# Reading a Nanobody Interface, One Variant at a Time

## The starting design

Our target is UPF0102 protein DBY24_06620, a Bacteroidales protein. Our binder is a nanobody, a single antibody domain that usually grips its target with three loops: CDR1, CDR2 and CDR3.

Target sequence: MAKHNLLGVRGEEAAARFLMFRDYSILEQNWRVGHLEVDIIAQKRGLLIFVEVKTLADTNVILPEEHVDEEKREHLIKAAEAYLKIKNLDQQVRFDIISVTGSEPPYEIRHIENAFEVPPTFVGR

Starting nanobody: QVQLQESGGGLVQAGGSLRLSCAASAAGFSFDDSGWYRQAPGKERAAAAAAIAGVEYIAADSVKGRFTISRDNAKNTVYLQMNSLKPEDTAVYYCAASDPSNFLKKYWGQGTQVTVSS

Predicted starting complex, target first:
């Protein structure tokens, strides 16, 4: 496995373990349907959370969690709608970012809950 | 069926220190995926410190620089060292750990009370 793939894999695994530590249940890891992809789908207190994981080798001056571009936002919204439909769910959803920074442990982990708002036309809640 | 048992809680003055311990009932239990949580009155339980895949870190900004998690897997024990305690640290503290063979399966302790007087 290539070195940069190993870093990304460890980052997503670290994020999943961090969520377990924070009392989330992990429903899916690397969930895919068609071209839609979600890094982690988690649940807490009935809330369904779709998580984008960002990994960086170090945290110079730019923090990755400040920004989710419009294309990625649309991608995650469509993925959430597909998941709800496929699983026949109508739960309230939230979109989060977890950034994992560092080339080796200890990682700096930042969790941004509700990184962007659910659009009014969203089929779930 | 692993059981976790916390100890070391109690009453302490602000500025003081406490060391919490959490022991596992099964010999050879690994705390490589484990953590300390706290629940203050009227609040949701929140993470304070964790070991993630064997690496320790602090989860809450409010305790950074004051709390340290450490593990002694040979003694089946994980610790939380709490320094410079503040009244806002008053809570029931729980340890939790993932099964070494399945990190999605989690065990919880019964909790230990920490009270910090002003």
């Amino acid at each position: 496995m290539a070195k940069h793939n190993l870093l990304g894999v460890r980052g997503e695994e670290a994020a999943a373990r961090f969520l377990m530590f924070r009392d989330y249940s992990i429903l899916e890891q690397n969930w895919r349907v068609g071209h839609l992809e979600v890094d982690i789908i988690a649940q807490k207190r009935g809330l369904l959370i779709f998580v984008e994981v960002k990994t960086l080798a170090d945290t110079n001056v730019i923090l990755p969690e400040e920004h989710v571009d419009e294309e990625k936002r649309e991608h995650l919204i469509k993925a959430a709608e597909a998941y709800l439909k496929i699983k026949n769910l109508d739960q309230q959803v939230r979109f989060d970012i977890i950034s994992v920074t560092g080339s080796e442990p200890p990682y700096e982990i930042r969790h941004i809950e509700n990184a962007f708002e659910v659009p009014p036309t969203f089929v779930g809640r | 069926q692993v059981q976790l048992q916390e100890s070391g809680g109690g009453l302490v003055q602000a500025g003081g220190s406490l060391r919490l311990s959490c022991a596992a009932s099964a010999a050879g239990f690994s705390f490589d995926d484990s953590g300390w949580y706290r629940q203050a009155p009227g609040k949701e339980r929140a993470a304070a410190a964790a070991a993630i895949a064997g690496v320790e870190y602090i989860a809450a900004d409010s305790v950074k620089g004051r709390f340290t998690i450490s593990r002694d897997n040979a003694k089946n024990t994980v610790y939380l060292q709490m320094n410079s305690l503040k009244p806002e640290d008053t809570a029931v503290y729980y340890c939790a750990a993932s099964d070494p063979s399945n990190f999605l399966k989690k065990y919880w302790g019964q909790g230990t009370q920490v009270t910090v007087s002003s």

Residues are numbered straight along each chain, not by an antibody scheme. Every structure here is modelled, and any gain or loss in binding is a computer's prediction, not a laboratory measurement.

How does the starting design sit? We can't say. The model offers no placement it trusts, so no contact can be read from it. Each variant is compared with the running best, and its mutations are kept only if it takes that title.

## Three loops looking for a surface

The first variant carries p.Asp33Tyr in CDR1 and p.Ala50Val in CDR2. An acid becomes an aromatic ring, and a small side chain grows slightly. Neither old residue has a dependable contact. The variant is inferior by the score, so the start remains the running best. The new residues have no trustworthy placement either, and the contacts can't tell us why.

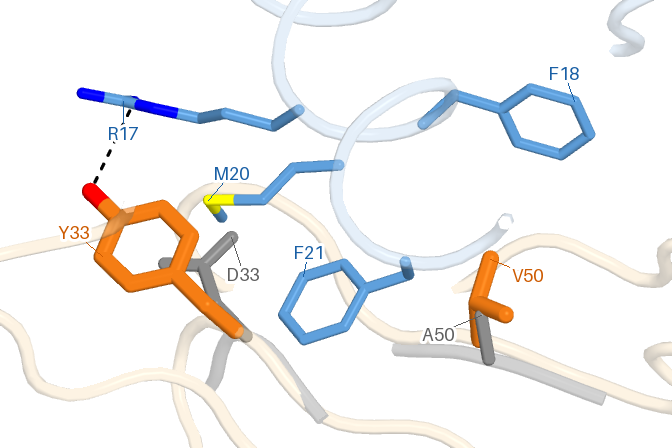
Close-up of p.Asp33Tyr and p.Ala50Val, with old side chains gray, new ones orange, and target residues Arg17, Phe18, Met20 and Phe21 blue. Only one of the repeated predictions is pictured each time, with dashes for its possible hydrogen bonds; the discussion ignores those that don't recur across predictions.

Next come two CDR3 mutations, p.Phe103Glu and p.Lys106Arg. The first swaps a greasy ring for a negative charge; the second keeps a positive charge on a different side chain. Again, the old residues have no reliable partners. Computed binding goes down, and neither mutation is kept. With the pose still unsettled, the cause stays open.

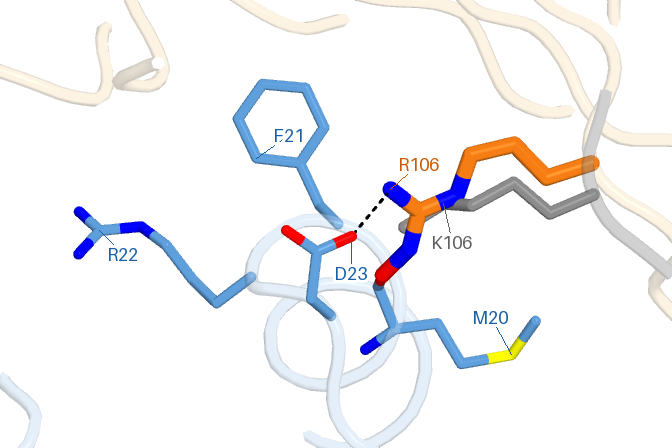
Close-up of p.Lys106Arg with target residues Met20, Phe21, Arg22 and Asp23.

Now p.Val55Met in CDR2 joins p.Lys106Phe in CDR3. Methionine is longer and more flexible than valine, while phenylalanine gives up lysine's charge. There are no settled contacts to lose. This variant scores below the running best, which stands. No firm contacts appear, so there is nothing to pin the drop on.

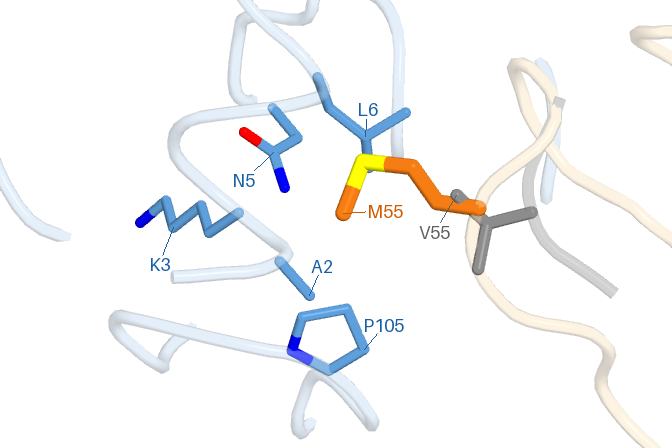
Close-up of p.Val55Met, with the old binder laid onto the new pose, beside target residues Ala2, Lys3, Asn5, Leu6 and Pro105.

The next pair is p.Gly35Arg in CDR1 and p.Phe103Trp in CDR3. Glycine has no side chain, so arginine adds both bulk and charge; tryptophan enlarges an existing ring. The old contacts are unknown. By the score the pair is inferior, and it is dropped. The placement remains unreliable, and the result unexplained.

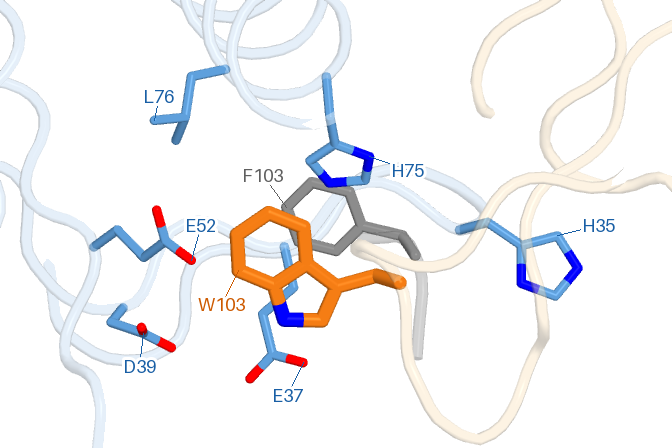
Close-up of p.Phe103Trp, with the old binder laid onto the new pose, beside target residues His35, Glu37, Asp39, Glu52, His75 and Leu76.

Then p.Asp33Gly in CDR1 meets p.Ile52Lys in CDR2. One removes a negative charge, the other puts a positive charge where a greasy side chain was. Neither original residue has a readable role. Computed binding goes down once more, and the start is retained. The model still commits to no contacts, so we leave the reason blank.

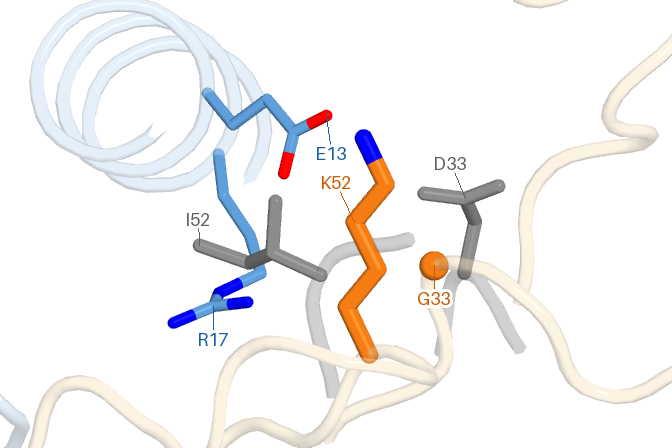
Close-up of p.Ile52Lys and p.Asp33Gly, with the old binder laid onto the new pose, beside target residues Glu13 and Arg17.

Here is another pair: p.Ile58Pro at the end of CDR2 and p.Phe103Tyr in CDR3. Proline stiffens the chain, and tyrosine is phenylalanine plus a hydroxyl. Neither old residue has a trusted contact. This variant scores far above the start and becomes the running best, with both mutations carried forward.

Now there is a pose to read. The backbone of Pro58 hydrogen-bonds to the target's Arg22. Tyr103 rests on Glu13 and Arg17 and hydrogen-bonds to Gln29. That last bond probably helps, since phenylalanine has no polar group to make it, but the two mutations' shares can't be separated.

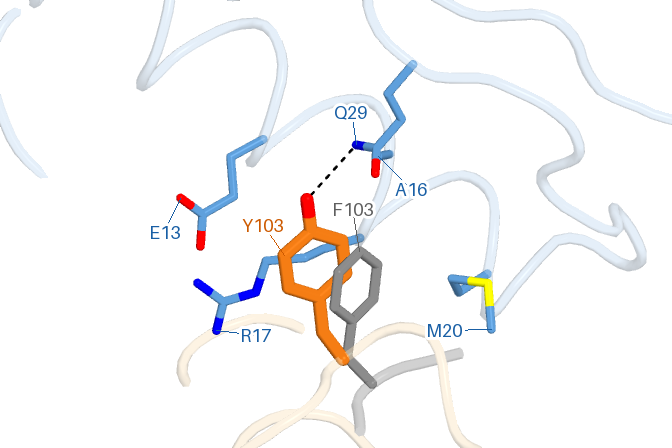
Close-up of p.Phe103Tyr with target residues Glu13, Ala16, Arg17, Met20 and Gln29.

## Around Arg17 and Phe21

With contacts in view, we return to CDR1 with p.Asp33Arg, paired with p.Ala59Gln in CDR2. In the running best, Asp33 forms a salt bridge with the target's Arg17 and leans on Phe21. Ala59 only grazes Arg22. What follows is a steep fall: the variant is far inferior by the score and is set aside. Neither new residue has a dependable placement. A likely reason is charge, since Arg33 would put a positive group where the target already has one.

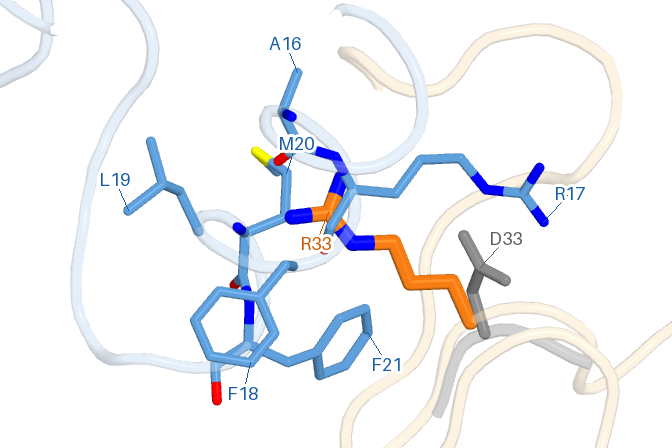
Close-up of p.Asp33Arg, with the variant laid onto the earlier design's pose, beside target residues Ala16, Arg17, Phe18, Leu19, Met20 and Phe21.

Position 59 returns as p.Ala59Asp, alongside p.Ser98Trp in CDR3. Ala59 lightly touches Arg22; Ser98 lightly touches Phe21. Computed binding goes down by a wide margin, and the running best holds. The trusted pose is gone. Size may be the trouble at 98, where a large tryptophan replaces a small serine close to Phe21, though Asp59 could share the blame.

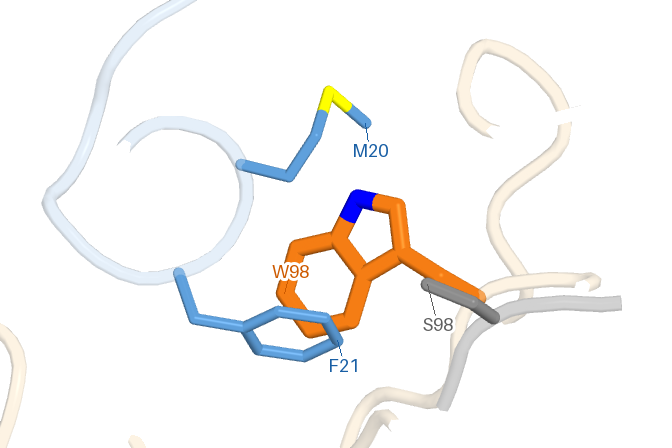
Close-up of p.Ser98Trp, with the variant laid onto the earlier design's pose, beside target residues Met20 and Phe21.

## The CDR2 face

Move to the middle of CDR2, with p.Ile52Gln and p.Tyr57Trp. Ile52 nestles against Arg17, Phe18 and Phe21. Tyr57 lies on Phe18 and Ile109 and hydrogen-bonds to the backbone of Tyr107. The variant scores below the running best, and both mutations are discarded.

Gln52 does gain a hydrogen bond to the backbone of Ala14, but it no longer meets Phe21. Trp57 touches Phe18 and Arg22, without the bond to Tyr107. Elsewhere, the binder's Glu44 loses its contact with the target's Arg45. Perhaps a polar glutamine suits this largely greasy pocket poorly.

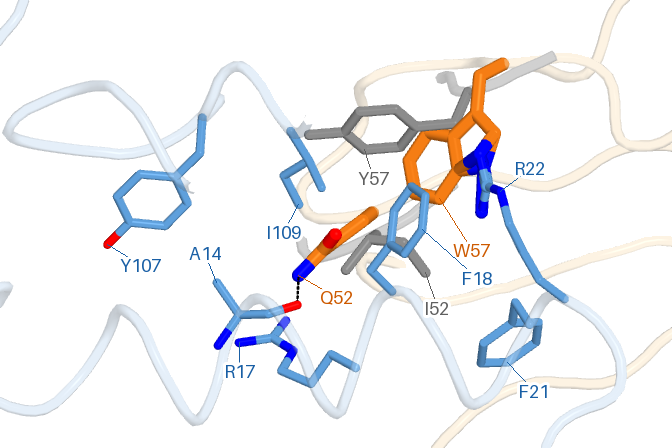
Close-up of p.Ile52Gln and p.Tyr57Trp with target residues Ala14, Arg17, Phe18, Phe21, Arg22, Tyr107 and Ile109.

A gentler change at the same spot, p.Ile52Val, comes with p.Ser34Trp in CDR1. Valine stays greasy but is one carbon smaller. Ile52 still covers Arg17, Phe18 and Phe21, while Ser34 just reaches Phe21. This pair is superior by the score, so it becomes the running best and both mutations stay.

Curiously, the contacts hardly account for it. Val52 keeps Arg17 and Phe21 but gives up Phe18, and even the large Trp34 only skims Phe21. Tyr103 now also rests against Gln29, while Glu44 again loses Arg45. The source of the gain remains unclear.

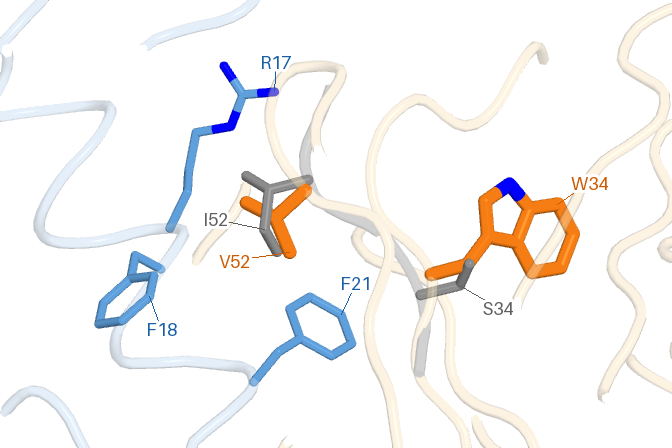
Close-up of p.Ile52Val and p.Ser34Trp with target residues Arg17, Phe18 and Phe21.

## CDR1 and CDR3 against the helix

Back in CDR1, p.Asp33Phe comes with p.Gly35Trp. Asp33 still holds its salt bridge to Arg17 and its contact with Phe21, which Gly35 only brushes. Far below the running best is where this one scores, and it goes no further. Neither new side chain settles reliably. Phenylalanine cannot replace the charge that pairs with Arg17, a plausible part of the loss, though the bulky Trp35 arrives with it.

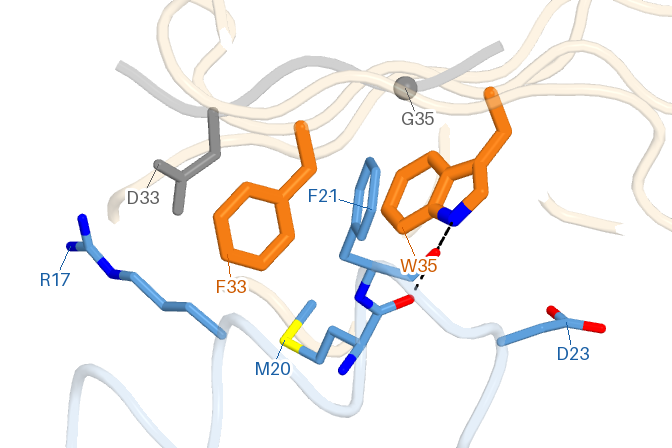
Close-up of p.Asp33Phe and p.Gly35Trp with target residues Arg17, Met20, Phe21 and Asp23.

At the start of CDR3 we find p.Ala96Tyr and p.Ser98Gln. Both old residues are small and both meet Phe21, Ala96 faintly and Ser98 more firmly. Computed binding goes down sharply, leaving the running best in place. The model loses its confident placement. Crowding near Phe21 is a reasonable guess, since both replacements are larger.

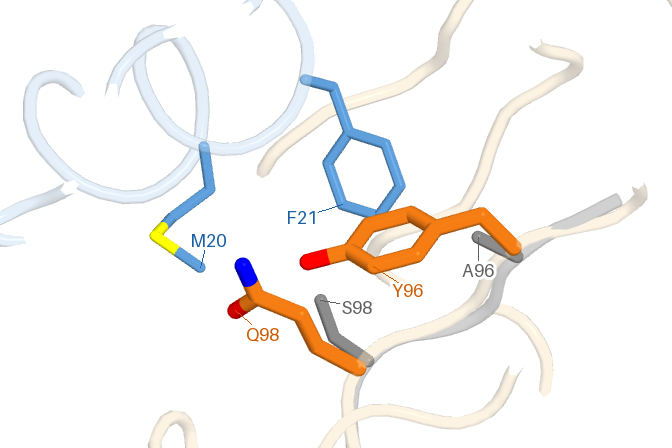
Close-up of p.Ser98Gln and p.Ala96Tyr, with the variant laid onto the earlier design's pose, beside target residues Met20 and Phe21.

The next variant joins p.Ala53Val in CDR2 to p.Tyr103Arg in CDR3. Ala53 makes slight contact with Arg17, Pro105, Pro106 and Tyr107. Tyr103 does much more: it covers Glu13, Ala16, Arg17 and Gln29, and hydrogen-bonds to Gln29. The variant is far inferior by the score, and neither mutation is adopted. No reliable contacts survive at either position. Arg103 gives up an aromatic ring and brings a positive charge towards Arg17, which may outweigh any attraction to Glu13.

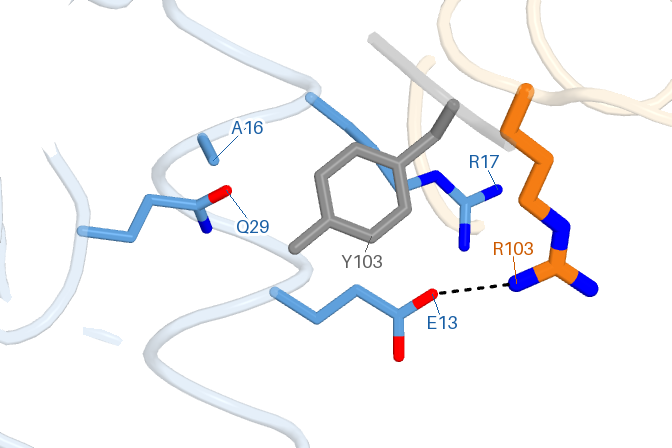
Close-up of p.Tyr103Arg with target residues Glu13, Ala16, Arg17 and Gln29.

## The far side of CDR2

Here CDR2 changes at two neighbouring positions, p.Glu56Lys and p.Tyr57Met. Glu56 has no lasting contact with the target. Tyr57, in the current pose, sits on Phe18 and Arg22. The variant scores above the running best and takes its place, carrying both mutations forward.

Lys56 now forms a salt bridge with the target's Glu108, touches Pro106, and shares a backbone-to-backbone hydrogen bond with Tyr107. Met57 keeps Phe18 and Arg22. Nearby, the backbones of Ala53 and Gly54 gain hydrogen bonds to Arg17 and to the backbone of Tyr107, while Val55 trades Pro106 for Ala14. The likeliest help is the charge reversal at 56, which puts a positive group beside an acid, but Met57 came with it.

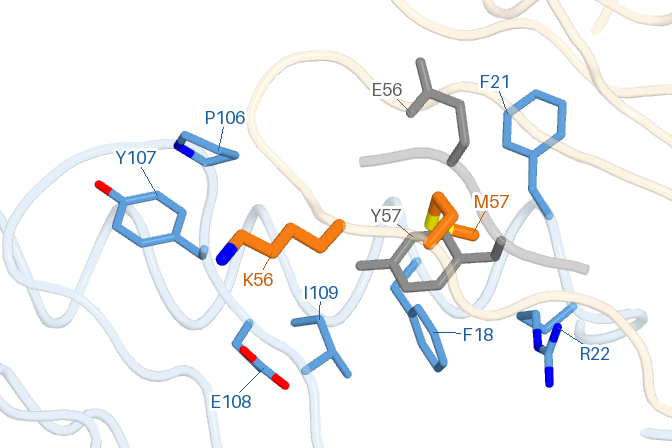
Close-up of p.Tyr57Met and p.Glu56Lys with target residues Phe18, Phe21, Arg22, Pro106, Tyr107, Glu108 and Ile109.

## Fine fit around Arg17, Met20 and Phe21

What if the chemistry stays similar and only the size changes? Take p.Asp33Glu with p.Tyr103Trp. Asp33 has its salt bridge to Arg17 and its contact with Phe21; Tyr103 has its broad contact and its bond to Gln29. The variant is inferior by the score, and the running best is unchanged.

Yet Glu33 keeps both of Asp33's partners. Trp103 adds Met20 and a hydrogen bond to Glu13, but loses the one to Gln29. Three neighbours also let go: Tyr37 of the backbone of Met20, the backbone of Ala53 of Arg17, and Pro58 of Phe18. Larger side chains may disturb a close fit here.

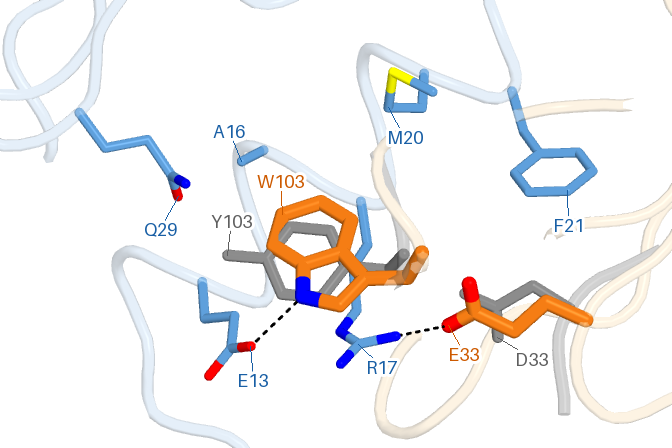
Close-up of p.Tyr103Trp and p.Asp33Glu with target residues Glu13, Ala16, Arg17, Met20, Phe21 and Gln29.

Near Phe21, p.Gly35Asn comes with p.Ala50His. Gly35 barely reaches that ring, while Ala50 rests on it. Computed binding goes down by a large step, and both mutations are rejected. This happens although Asn35 now leans on Phe21 and His50 touches both Arg17 and Phe21. Meanwhile, Asp33 shifts off Phe21, Tyr37 loses its bond to the backbone of Met20, and the backbone of Ala47 loses Asp23. Added bulk probably costs more than its new contacts return.

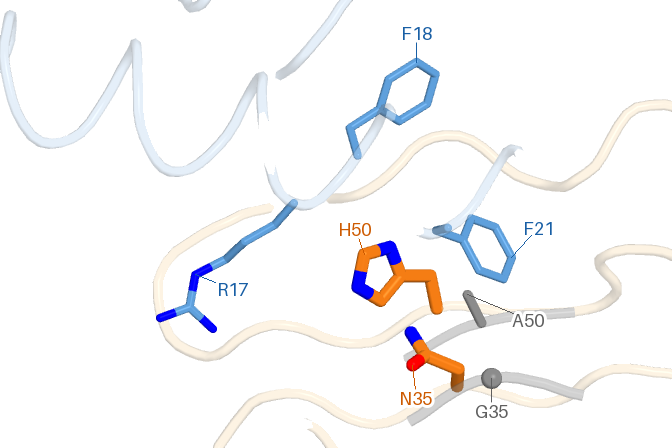
Close-up of p.Ala50His and p.Gly35Asn with target residues Arg17, Phe18 and Phe21.

In the middle of CDR3, p.Pro100Leu sits beside p.Ser101Arg. Neither old residue has a steady partner on the target. The score is practically level with the running best, so the mutations are not carried forward. Leu100 picks up Arg17, Arg101 finds nothing lasting, and Tyr103 loses Ala16. One contact gained and one lost fits a draw.

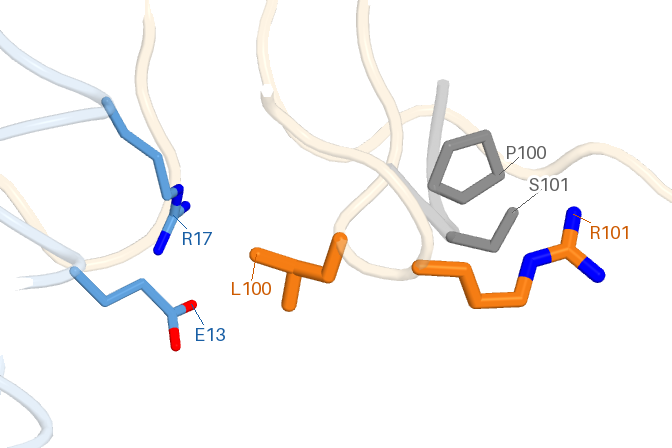
Close-up of p.Pro100Leu and p.Ser101Arg with target residues Glu13 and Arg17.

Now p.Asp33Glu returns, this time with p.Lys106Arg in CDR3. Asp33 holds Arg17 and Phe21. Lys106 hydrogen-bonds to the backbone of Met20 and lies against Met20 and Phe21. The variant scores far below the running best, which keeps its place.

Charge is preserved at both positions, but Glu33 and Arg106 both lose Phe21. Arg106 keeps its bond to Met20, and the binder's own Arg45 gains a salt bridge with the target's Asp23. Against that, Tyr37, Ala47 and Ala53 lose hydrogen bonds to the target. Side-chain size and shape, not charge alone, seem to matter.

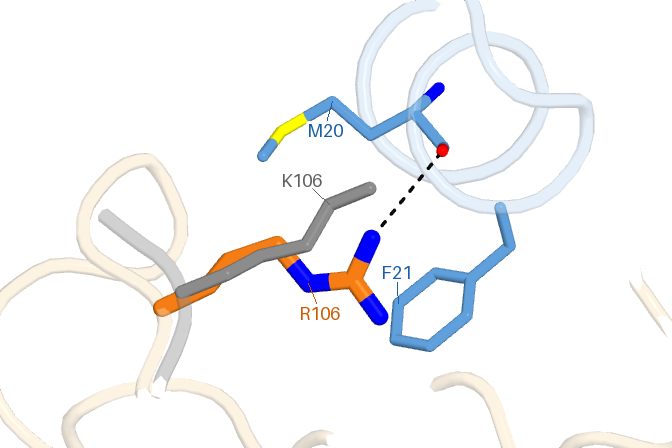
Close-up of p.Lys106Arg with target residues Met20 and Phe21.

The overall best is therefore the variant that brought in p.Glu56Lys and p.Tyr57Met, on top of p.Ile58Pro, p.Phe103Tyr, p.Ser34Trp and p.Ile52Val. It scores far above the start, and its modelled interface is confident.

Best design: QVQLQESGGGLVQAGGSLRLSCAASAAGFSFDDWGWYRQAPGKERAAAAAAVAGVKMPAADSVKGRFTISRDNAKNTVYLQMNSLKPEDTAVYYCAASDPSNYLKKYWGQGTQVTVSS

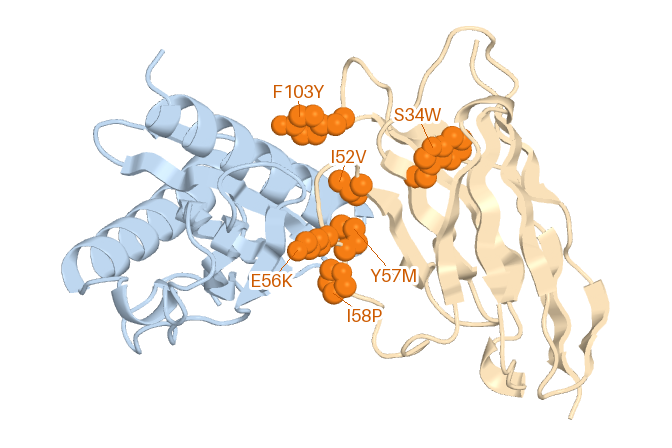
The whole final complex, with the target pale blue, the binder pale orange, and the side chains that differ from the start as orange spheres.

## What this target wants from a binder

The predictions favor an acid at position 33, facing the target's Arg17, and aspartate in particular. Every replacement tried there does worse, even glutamate, though always with a second mutation alongside.

At 103 they favor tyrosine, which offers both a ring and a hydrogen bond to Gln29. Tryptophan, glutamate and arginine all appear in losing pairs. Lysine is favored at 106, by Met20 and Phe21; arginine and phenylalanine fare worse in company.

Around Phe21, small residues look best: Gly35, Ala50, Ala96 and Ser98. Larger ones lose at each position, again only in pairs. Position 52 seems to want a modest greasy side chain, with valine in a winning pair and glutamine and lysine in losing ones.

Along the rest of CDR2, Lys56 suits Glu108, Met57 covers Phe18, and Pro58 meets Phe18 and Arg22. Each arrived with a partner, so its own share is unknown, as is that of Trp34.

What to avoid, on these predictions, is positive charge aimed at Arg17, bulk crowded against Phe21, and the assumption that more contacts mean a better score.